The target was an HTH marR-type domain-containing protein from unclassified Methanomassiliicoccales.

Target sequence: MSKVAFCPHCHRAVSSVKYGDRIVLYLDRFKPLPEDVRDIKDPRRFTAEGLSDSLGIPIAAVYRAKEQLVAQGILDLTLRWRLNKDGKRVFMFSLTPRGRAYAAALRAFQQSMEEALP

Starting nanobody, numbered sequentially along the chain: QVQLQESGGGLVQAGGSLRLSCAASGTTSGIAVMGWYRQAPGKERELVAGIARLGQTRYADSVKSRFTISRDNAKNTVYLQMNSLKPEDTAVYYCAALDDTVSLTRYWGQGTQVTVSS

Predicted starting complex, target first:
């Protein structure tokens, strides 16, 4: 799936920014990750592959959303990683305190919009 | 403390277009959601569109295919592109912002008049 989801011809908006909010709300469902990666009970859940699988978001879009979330101070650029089967480092996504405050605002936005609709 | 300044309203013929802008100033680093409400004479204020900092959008059903909300986070400005305007869109349009604090404080602009003549 395209990394930039806006299609100029059909005017549908499918973007990595949109996927970013879904990732934030998903991560906010879990307690902060332990500093020691060995203490993380389900580490795959917090990887790009795990997020892609859990949310149905293309893996390339997860990586693009990561860049935006880190730039906004919402994700922690952490050294919490482990090797996968291919010997590559796989980093784990963790919300910063600012990221958790943003998630709270998103939930309020969703509730307010629903209450305002006829 | 956040101040919102709307611009871009006016008189337009049915079928025409307008673009509203709302610039936020003051303590803007914590604005999570911006959007537009409208109020026609004798009617309740209703949601038109909202956009989260990372791009999640919502629209009222009555405007969904005709209006597009967008946001420039660097300028803390939200835009509402209004196409295929109808006389029923005549209203005062209010910019609104929601911060990402525990208080979830909501801020309002002064409103800008949009009048669509048949």
């Amino acid at each position: 799936m395209s990394k930039v989801a806006f299609c100029p011809h059909c005017h549908r908006a499918v973007s990595s920014v949109k996927y970013g909010d879904r990732i934030v709300l998903y991560l906010d469902r879990f307690k902060p990750l332990p500093e020691d990666v060995r203490d993380i009970k389900d580490p795959r859940r917090f990887t790009a592959e795990g997020l892609s699988d859990s949310l149905g978001i293309p893996i390339a879009a997860v990586y693009r959303a990561k860049e935006q979330l880190v730039a906004q101070g919402i994700l922690d650029l952490t050294l919490r990683w482990r090797l996968n089967k291919d010997g590559k480092r796989v980093f784990m996504f963790s919300l910063t305190p600012r990221g958790r405050a943003y998630a709270a605002a998103l939930r309020a936005f969703q509730q307010s919009m629903e209450e305002a609709l006829p | 403390q956040v101040q919102l300044q709307e611009s871009g309203g006016g008189l337009v013929q049915a079928g025409g277009s307008l673009r509203l802008s709302c610039a936020a100033s003051g303590t803007t680093s914590g604005i999570a959601v911006m959007g537009w409400y409208r109020q026609a004479p004798g009617k309740e204020r209703e949601l038109v569109a909202g956009i989260a900092r990372l791009g999640q959008t919502r629209y009222a059903d009555s405007v969904k295919s005709r209006f597009t909300i967008s946001r420039d986070n660097a300028k803390n400005t939200v835009y509402l592109q209004m196409n295929s305007l109808k006389p029923e869109d005549t209203a005062v349009y209010y910019c609104a912002a929601l911060d990402d604090t525990v208080s979830l404080t909501r801020y309002w602009g002064q409103g800008t008049q949009v009048t669509v003549s048949s």

All structures here were computed rather than measured, so read every effect on binding as a prediction.

## Variant 1: S29H, A32Y and V33H

The first variant put three ring-bearing side chains into the binder's CDR1. The starting design could not be placed reliably on the target, so Ser29, Ala32 and Val33 had no assignable partners. Predicted affinity for the target worsened. The variant's placement was also uncertain, and with three mutations made together, none could be singled out as the cause.

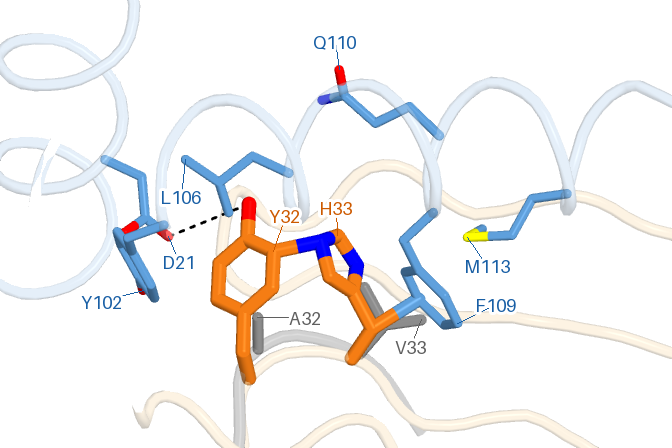
A32Y and V33H near target Asp21, Tyr102, Leu106 and Phe109, with the old binder laid onto the new pose, old side chains in gray, new ones in orange and target residues in blue. Here and below, any dashes link polar atoms that lie close in one sampled model; the text goes by what most predictions agree on, which may be fewer bonds.

## Variant 2: A32G, A52M and D99N

This set changed one residue in each CDR, none with known contacts. The modeled affinity trailed that of the working design, still the starting sequence. Glycine loosens a backbone, methionine adds bulk and asparagine removes aspartate's charge, but without a dependable pose it was unclear which mattered.

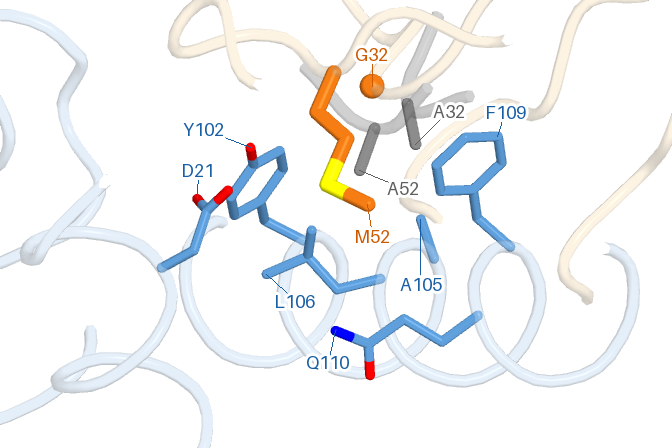
A52M and A32G with target Asp21, Tyr102, Leu106 and Phe109.

## Variant 3: A32I

Binder Ala32, its partners still unknown, was next changed alone. In the model, A32I appeared to impair binding. No trustworthy pose emerged, though the result suggested that a larger, branched side chain was unwelcome here.

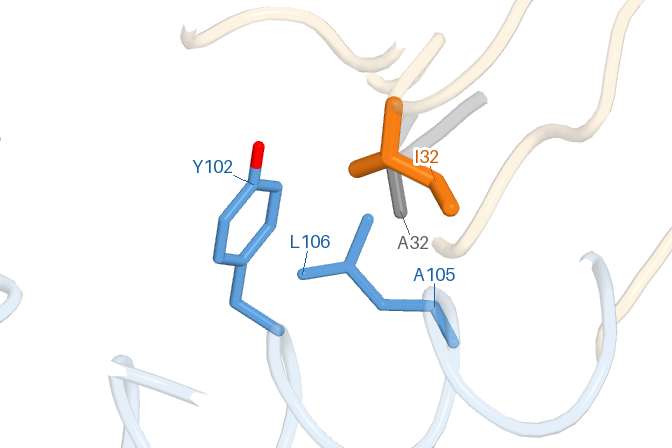
A32I with target Tyr102, Ala105 and Leu106.

## Variant 4: V33I, G50M and D99L

These mutations added hydrophobic surface at three binder positions without established contacts. Carrying them, the binder was predicted to bind worse than the working design. Its placement stayed unresolved, so contacts offered no explanation.

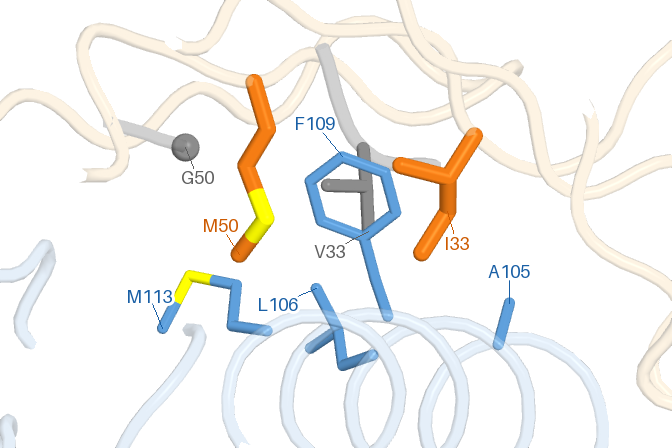
V33I and G50M with target Ala105, Leu106, Phe109 and Met113.

## Variant 5: V33E, R53K and G55A

An acid replaced Val33 in CDR1, while CDR2 received milder changes at Arg53 and Gly55. None of the three had a defined partner. Once the mutations were made, the computed interaction was undermined. The new charge was the largest chemical change, but the pose was too uncertain to tie the loss to it.

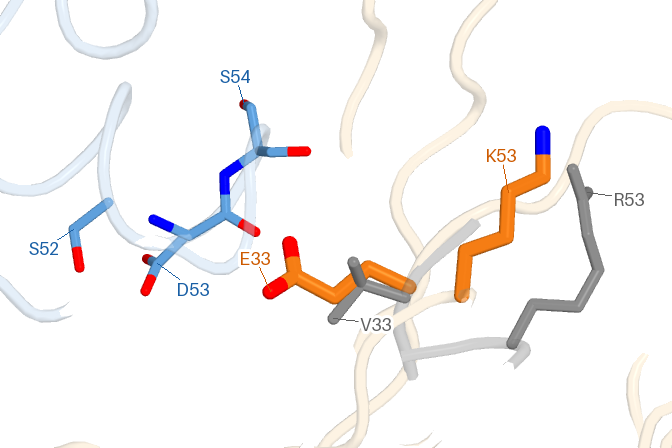
R53K and V33E near target Ser52, Asp53 and Ser54, with the old binder laid onto the new pose.

## Variant 6: L104P

Leu104 in CDR3, also without assignable contacts, became proline, which restricts the backbone. L104P appeared to have little effect on predicted binding. The pose remained unsettled, and the starting sequence stayed the working design.

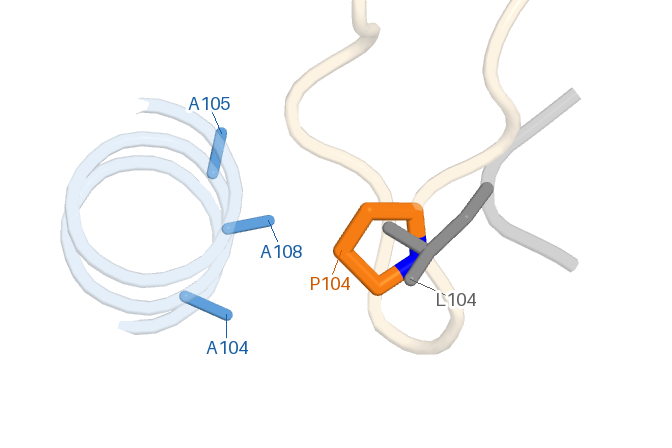
L104P with target Ala104, Ala105 and Ala108.

## Variant 7: Y59V

In CDR2, the aromatic Tyr59, whose contacts were unknown, gave way to a compact valine. Predicted affinity for the target improved, and Y59V entered the working design.

The binder could now be placed on the target, yet Val59 made no consistent contact with it. The benefit may therefore have been indirect, perhaps through removal of an obstructing ring or a change in how CDR2 sat.

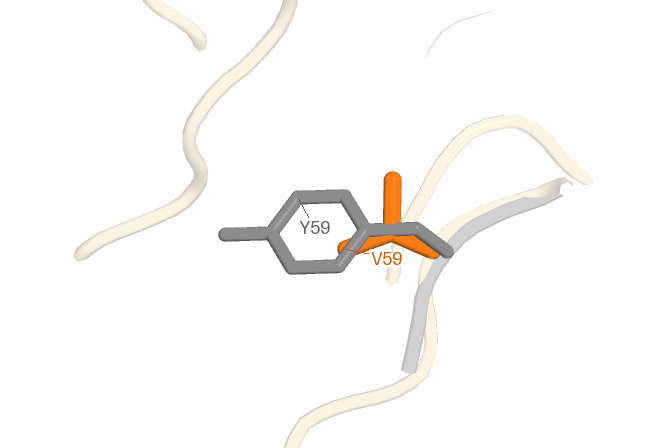
Y59V, with the old binder laid onto the new pose and no target residue near enough to be drawn.

## Variant 8: L98V

Leu98 in CDR3, which rested against Ala105 on a target helix, was shortened to valine. The expected affinity fell below that of the working design, and the pose became uncertain again. A target alanine projects very little, so the binder probably needed leucine's reach to meet it. Keeping a side chain hydrophobic does not guarantee that it still fits.

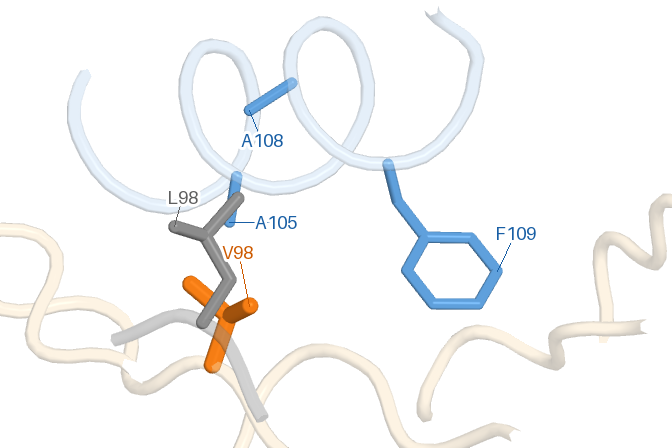
L98V with target Ala105, Ala108 and Phe109.

## Variant 9: A32G, L98N and R106S

Before these mutations, binder Ala32 lay against target Tyr102, Leu98 met target Ala105, and Arg106 in CDR3 only grazed target Ser112. The modeled combination appeared to impair binding severely, and no reliable pose survived. Removing a methyl group and making position 98 polar plausibly weakened the hydrophobic packing, though the three effects could not be separated.

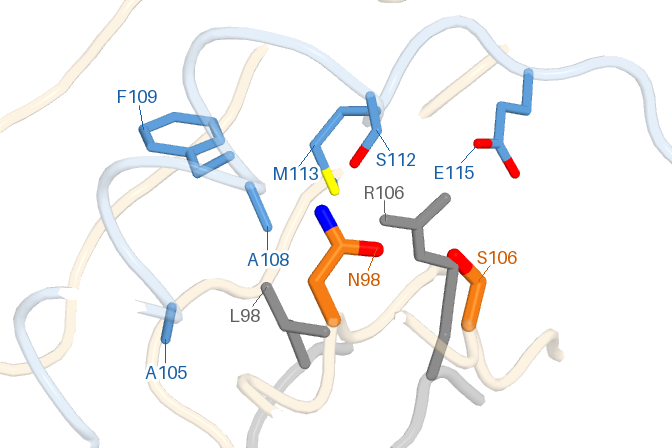
R106S and L98N near target Ala105, Phe109 and Ser112, with the variant laid onto the earlier design's pose.

## Variant 10: R53S

Arg53 in CDR2 hydrogen-bonded to target Gln72 and leaned on target Tyr102, but also sat near the positive charge of target Arg98. With serine in its place, the binder was predicted to bind worse than the working design. It could no longer be placed with confidence. The long side chain's contacts were probably worth more than any relief from charge repulsion.

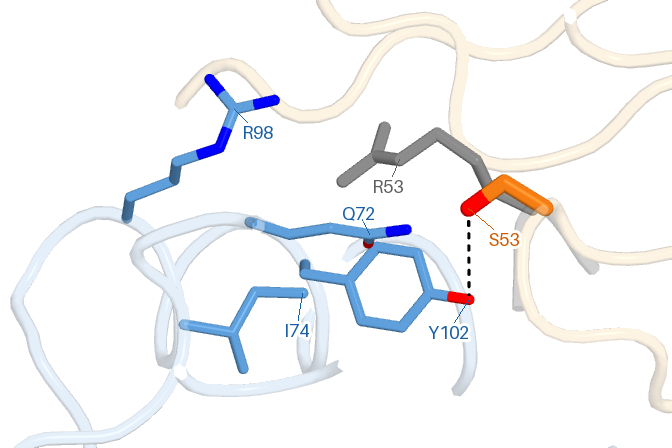
R53S with target Gln72, Ile74, Arg98 and Tyr102.

## Variant 11: A32M, V33W and R106Q

Binder Ala32 and Val33, which met the rings of target Tyr102 and Phe109 respectively, were both enlarged. Binder Arg106, in light contact with target Ser112, became glutamine. After these changes, the predicted interaction was greatly weakened, and the pose was indeterminate. Crowding between CDR1 and the target helix was a reasonable inference, although no mutation was isolated.

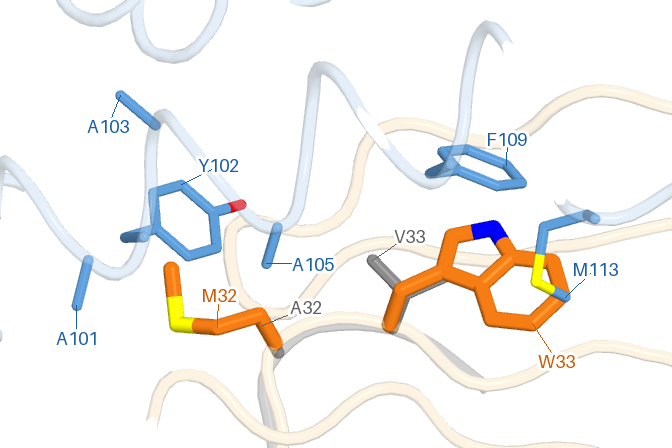
A32M and V33W near target Tyr102, Ala105 and Phe109, with the variant laid onto the earlier design's pose.

## Variant 12: A32K

Here a long, charged side chain replaced the binder methyl group that touched target Tyr102. A32K appeared to impair computed binding sharply, leaving no dependable pose. Lysine may have been too large or too costly to bury. Since uncharged isoleucine had also hurt the starting design, size was probably part of the problem.

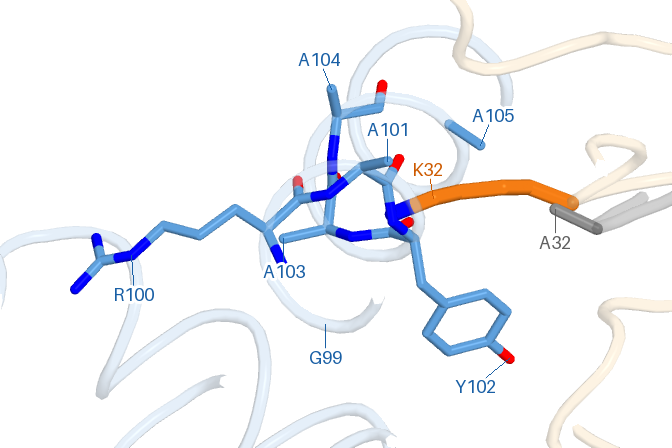
A32K near target Ala101, Tyr102 and Ala105, with the variant laid onto the earlier design's pose.

## Variant 13: G50F, R53K and Q56D

All three mutations fell in CDR2. Gly50 had only brushed target Phe109, Arg53 had engaged target Gln72 and Tyr102, and Gln56 had lain against target Asp21, hydrogen-bonding to it through the backbone. The predicted affinity roughly equaled that of the working design, and the set was not kept.

The pose shifted, and Phe50 nestled among target Leu106, Phe109, Gln110 and Met113. Binder Val33 and Leu47 gained packing on the same helix, while binder Arg58 lost its packing against Phe109. Lys53 stayed on target Tyr102 and near Arg98 but lacked the hydrogen bond to Gln72. Asp56 kept the backbone bond while putting a negative charge beside target Asp21. Better packing may thus have been offset by poorer polar chemistry, a reminder that a neutral result can hide opposing effects.

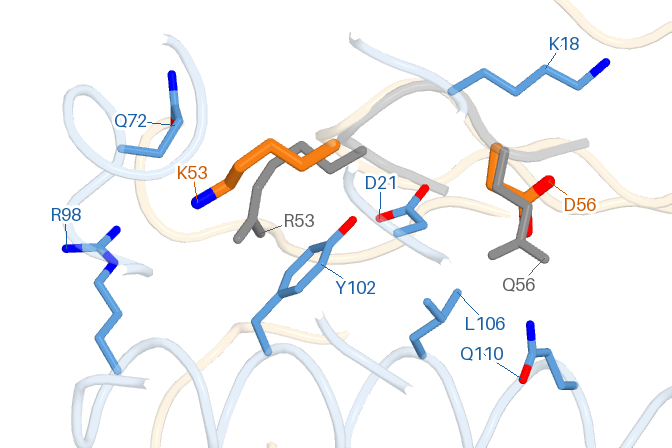
Q56D and R53K with target Asp21, Gln72, Arg98 and Tyr102.

## Variant 14: V33L

Binder Val33, in contact with target Phe109, grew by one carbon to leucine. Modeled affinity for the target worsened, and the placement became unreliable. Both side chains are hydrophobic, so the likely issue was shape, with compact valine fitting the helix surface better.

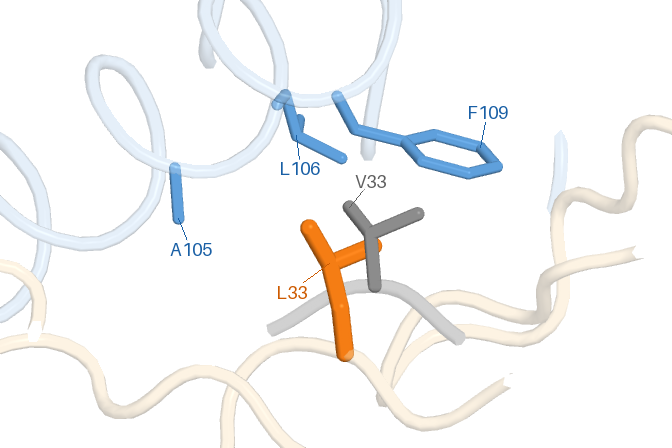
V33L with target Ala105, Leu106 and Phe109.

## Variant 15: Q56M

Binder Gln56, whose partner was target Asp21, became methionine, which is similar in length but nonpolar. The predicted affinity far exceeded that of the working design, and Q56M was carried forward alongside Y59V.

Met56 kept the packing and backbone hydrogen bond with Asp21 and also reached target Val17, Leu106, Phe109 and Gln110. Elsewhere, binder Leu54 picked up target Gln68, and binder Asp100 lost a salt bridge to target Arg98. The gain probably came from covering a largely hydrophobic patch. Because the bond to Asp21 used the binder's backbone, the side chain could change without sacrificing it.

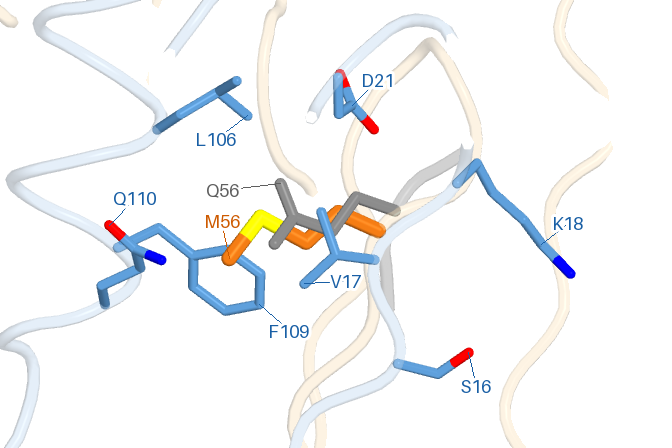
Q56M with target Val17, Asp21, Leu106, Phe109 and Gln110.

## Variant 16: R58S, D100S and L104Q

Arg58 in CDR2 had stretched across target Ser15, Phe109 and Gln110, hydrogen-bonding to Ser112 and the backbone of Phe109. In CDR3, Asp100 had contacted target Ala101 and Tyr102, and Leu104 had covered target Ala104 and Ala105. When all three were replaced, modeled binding appeared to suffer heavily.

Ser58 hydrogen-bonded to target Ser15 and touched Phe109 and Met113. Ser100 retained only target Ala101, and Gln104 merely skimmed the target's alanines. Binder Leu47 and Leu54 gained contacts, but binder Asp61 lost a backbone hydrogen bond with target Arg12. Thinner CDR3 packing may have contributed, as may the loss of the arginine's contacts. The variant could not distinguish between them.

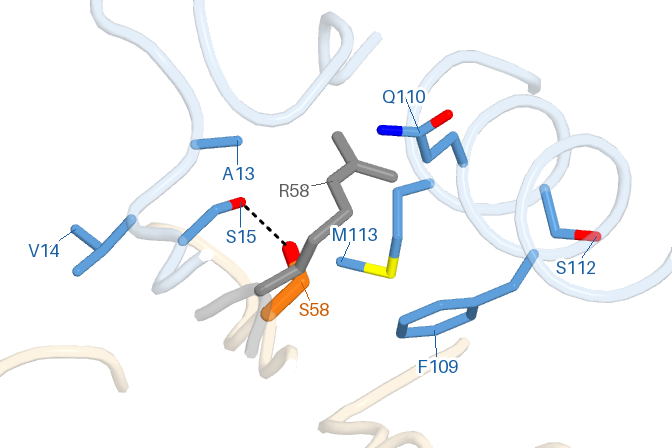
R58S with target Ser15, Phe109, Gln110, Ser112 and Met113.

## Variant 17: G30S, G50F and R58E

Binder Gly30 and Gly50 had made only glancing contact with target Arg98 and Phe109 respectively, whereas Arg58 held the network described above. This variant gave both glycines side chains and reversed the arginine's charge. Carrying these mutations, the binder was predicted to bind better than the working design, and all three were kept.

In a shifted pose, Phe50 settled against target Leu106, Phe109, Gln110 and Met113. Ser30 still hardly reached target Arg98, and Glu58 only grazed target Gln110 and Met113. Binder Val33 gained target Ala105 and Leu106, and framework Tyr37 met target Phe109. In exchange, Met56 let go of target Val17 and Phe109, and Val59 lost a backbone hydrogen bond it had by then formed with target Val14.

Phe50 made the same contacts as in variant 13, this time with Arg53 intact and no acid at position 56. Its packing was a plausible source of the gain, but G50F was never tested alone.

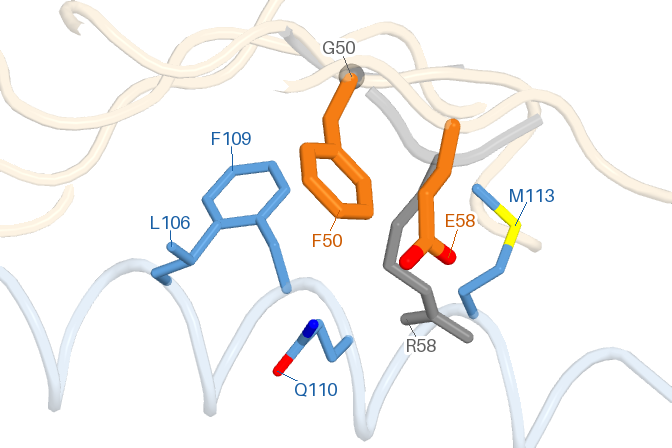
R58E and G50F near target Leu106, Phe109, Gln110 and Met113, with the old binder laid onto the new pose.

## The final design

Variant 17 was the best design overall. It carried G30S, G50F, Q56M, R58E and Y59V, had a confidently modeled interface, and was predicted to bind far better than the start.

Final sequence: QVQLQESGGGLVQAGGSLRLSCAASGTTSSIAVMGWYRQAPGKERELVAFIARLGMTEVADSVKSRFTISRDNAKNTVYLQMNSLKPEDTAVYYCAALDDTVSLTRYWGQGTQVTVSS

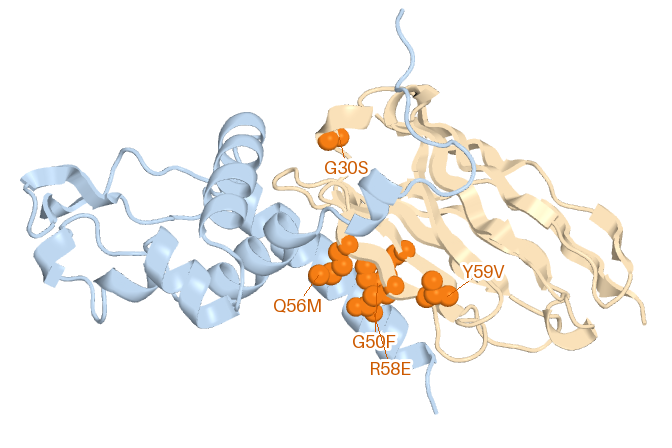
The whole final complex, with the target in pale blue, the binder in pale orange and the side chains that differ from the start as orange spheres.

## What the predictions favored

The predictions favored a close hydrophobic fit along the target helix running from Ala101 to Met113. Compact binder residues suited its middle, with Ala32 against target Tyr102 and Val33 against target Ala105, Leu106 and Phe109. The longer Leu98 and Leu104 of CDR3 reached the helix's alanines, with firmer evidence for needing leucine at 98. Binder Phe50 and framework Tyr37 and Leu47 gathered around target Phe109.

In CDR2, the models favored a long side chain at 53, where arginine both lay on target Tyr102 and hydrogen-bonded to Gln72, and a flexible nonpolar methionine at 56. Binder Leu54 added packing, while the backbones of Gly55 and Met56 hydrogen-bonded to target Asp21. Valine was preferred to tyrosine at 59, apparently indirectly. Ser30, Phe50 and Glu58 were supported only as a group.

The changes to avoid, by these predictions, were added bulk at binder positions 32 and 33 and shorter side chains at 53 and 98. With less certainty, they also argued against charge at 32 or 33, polar replacements for the CDR3 leucines, and an acid facing target Asp21.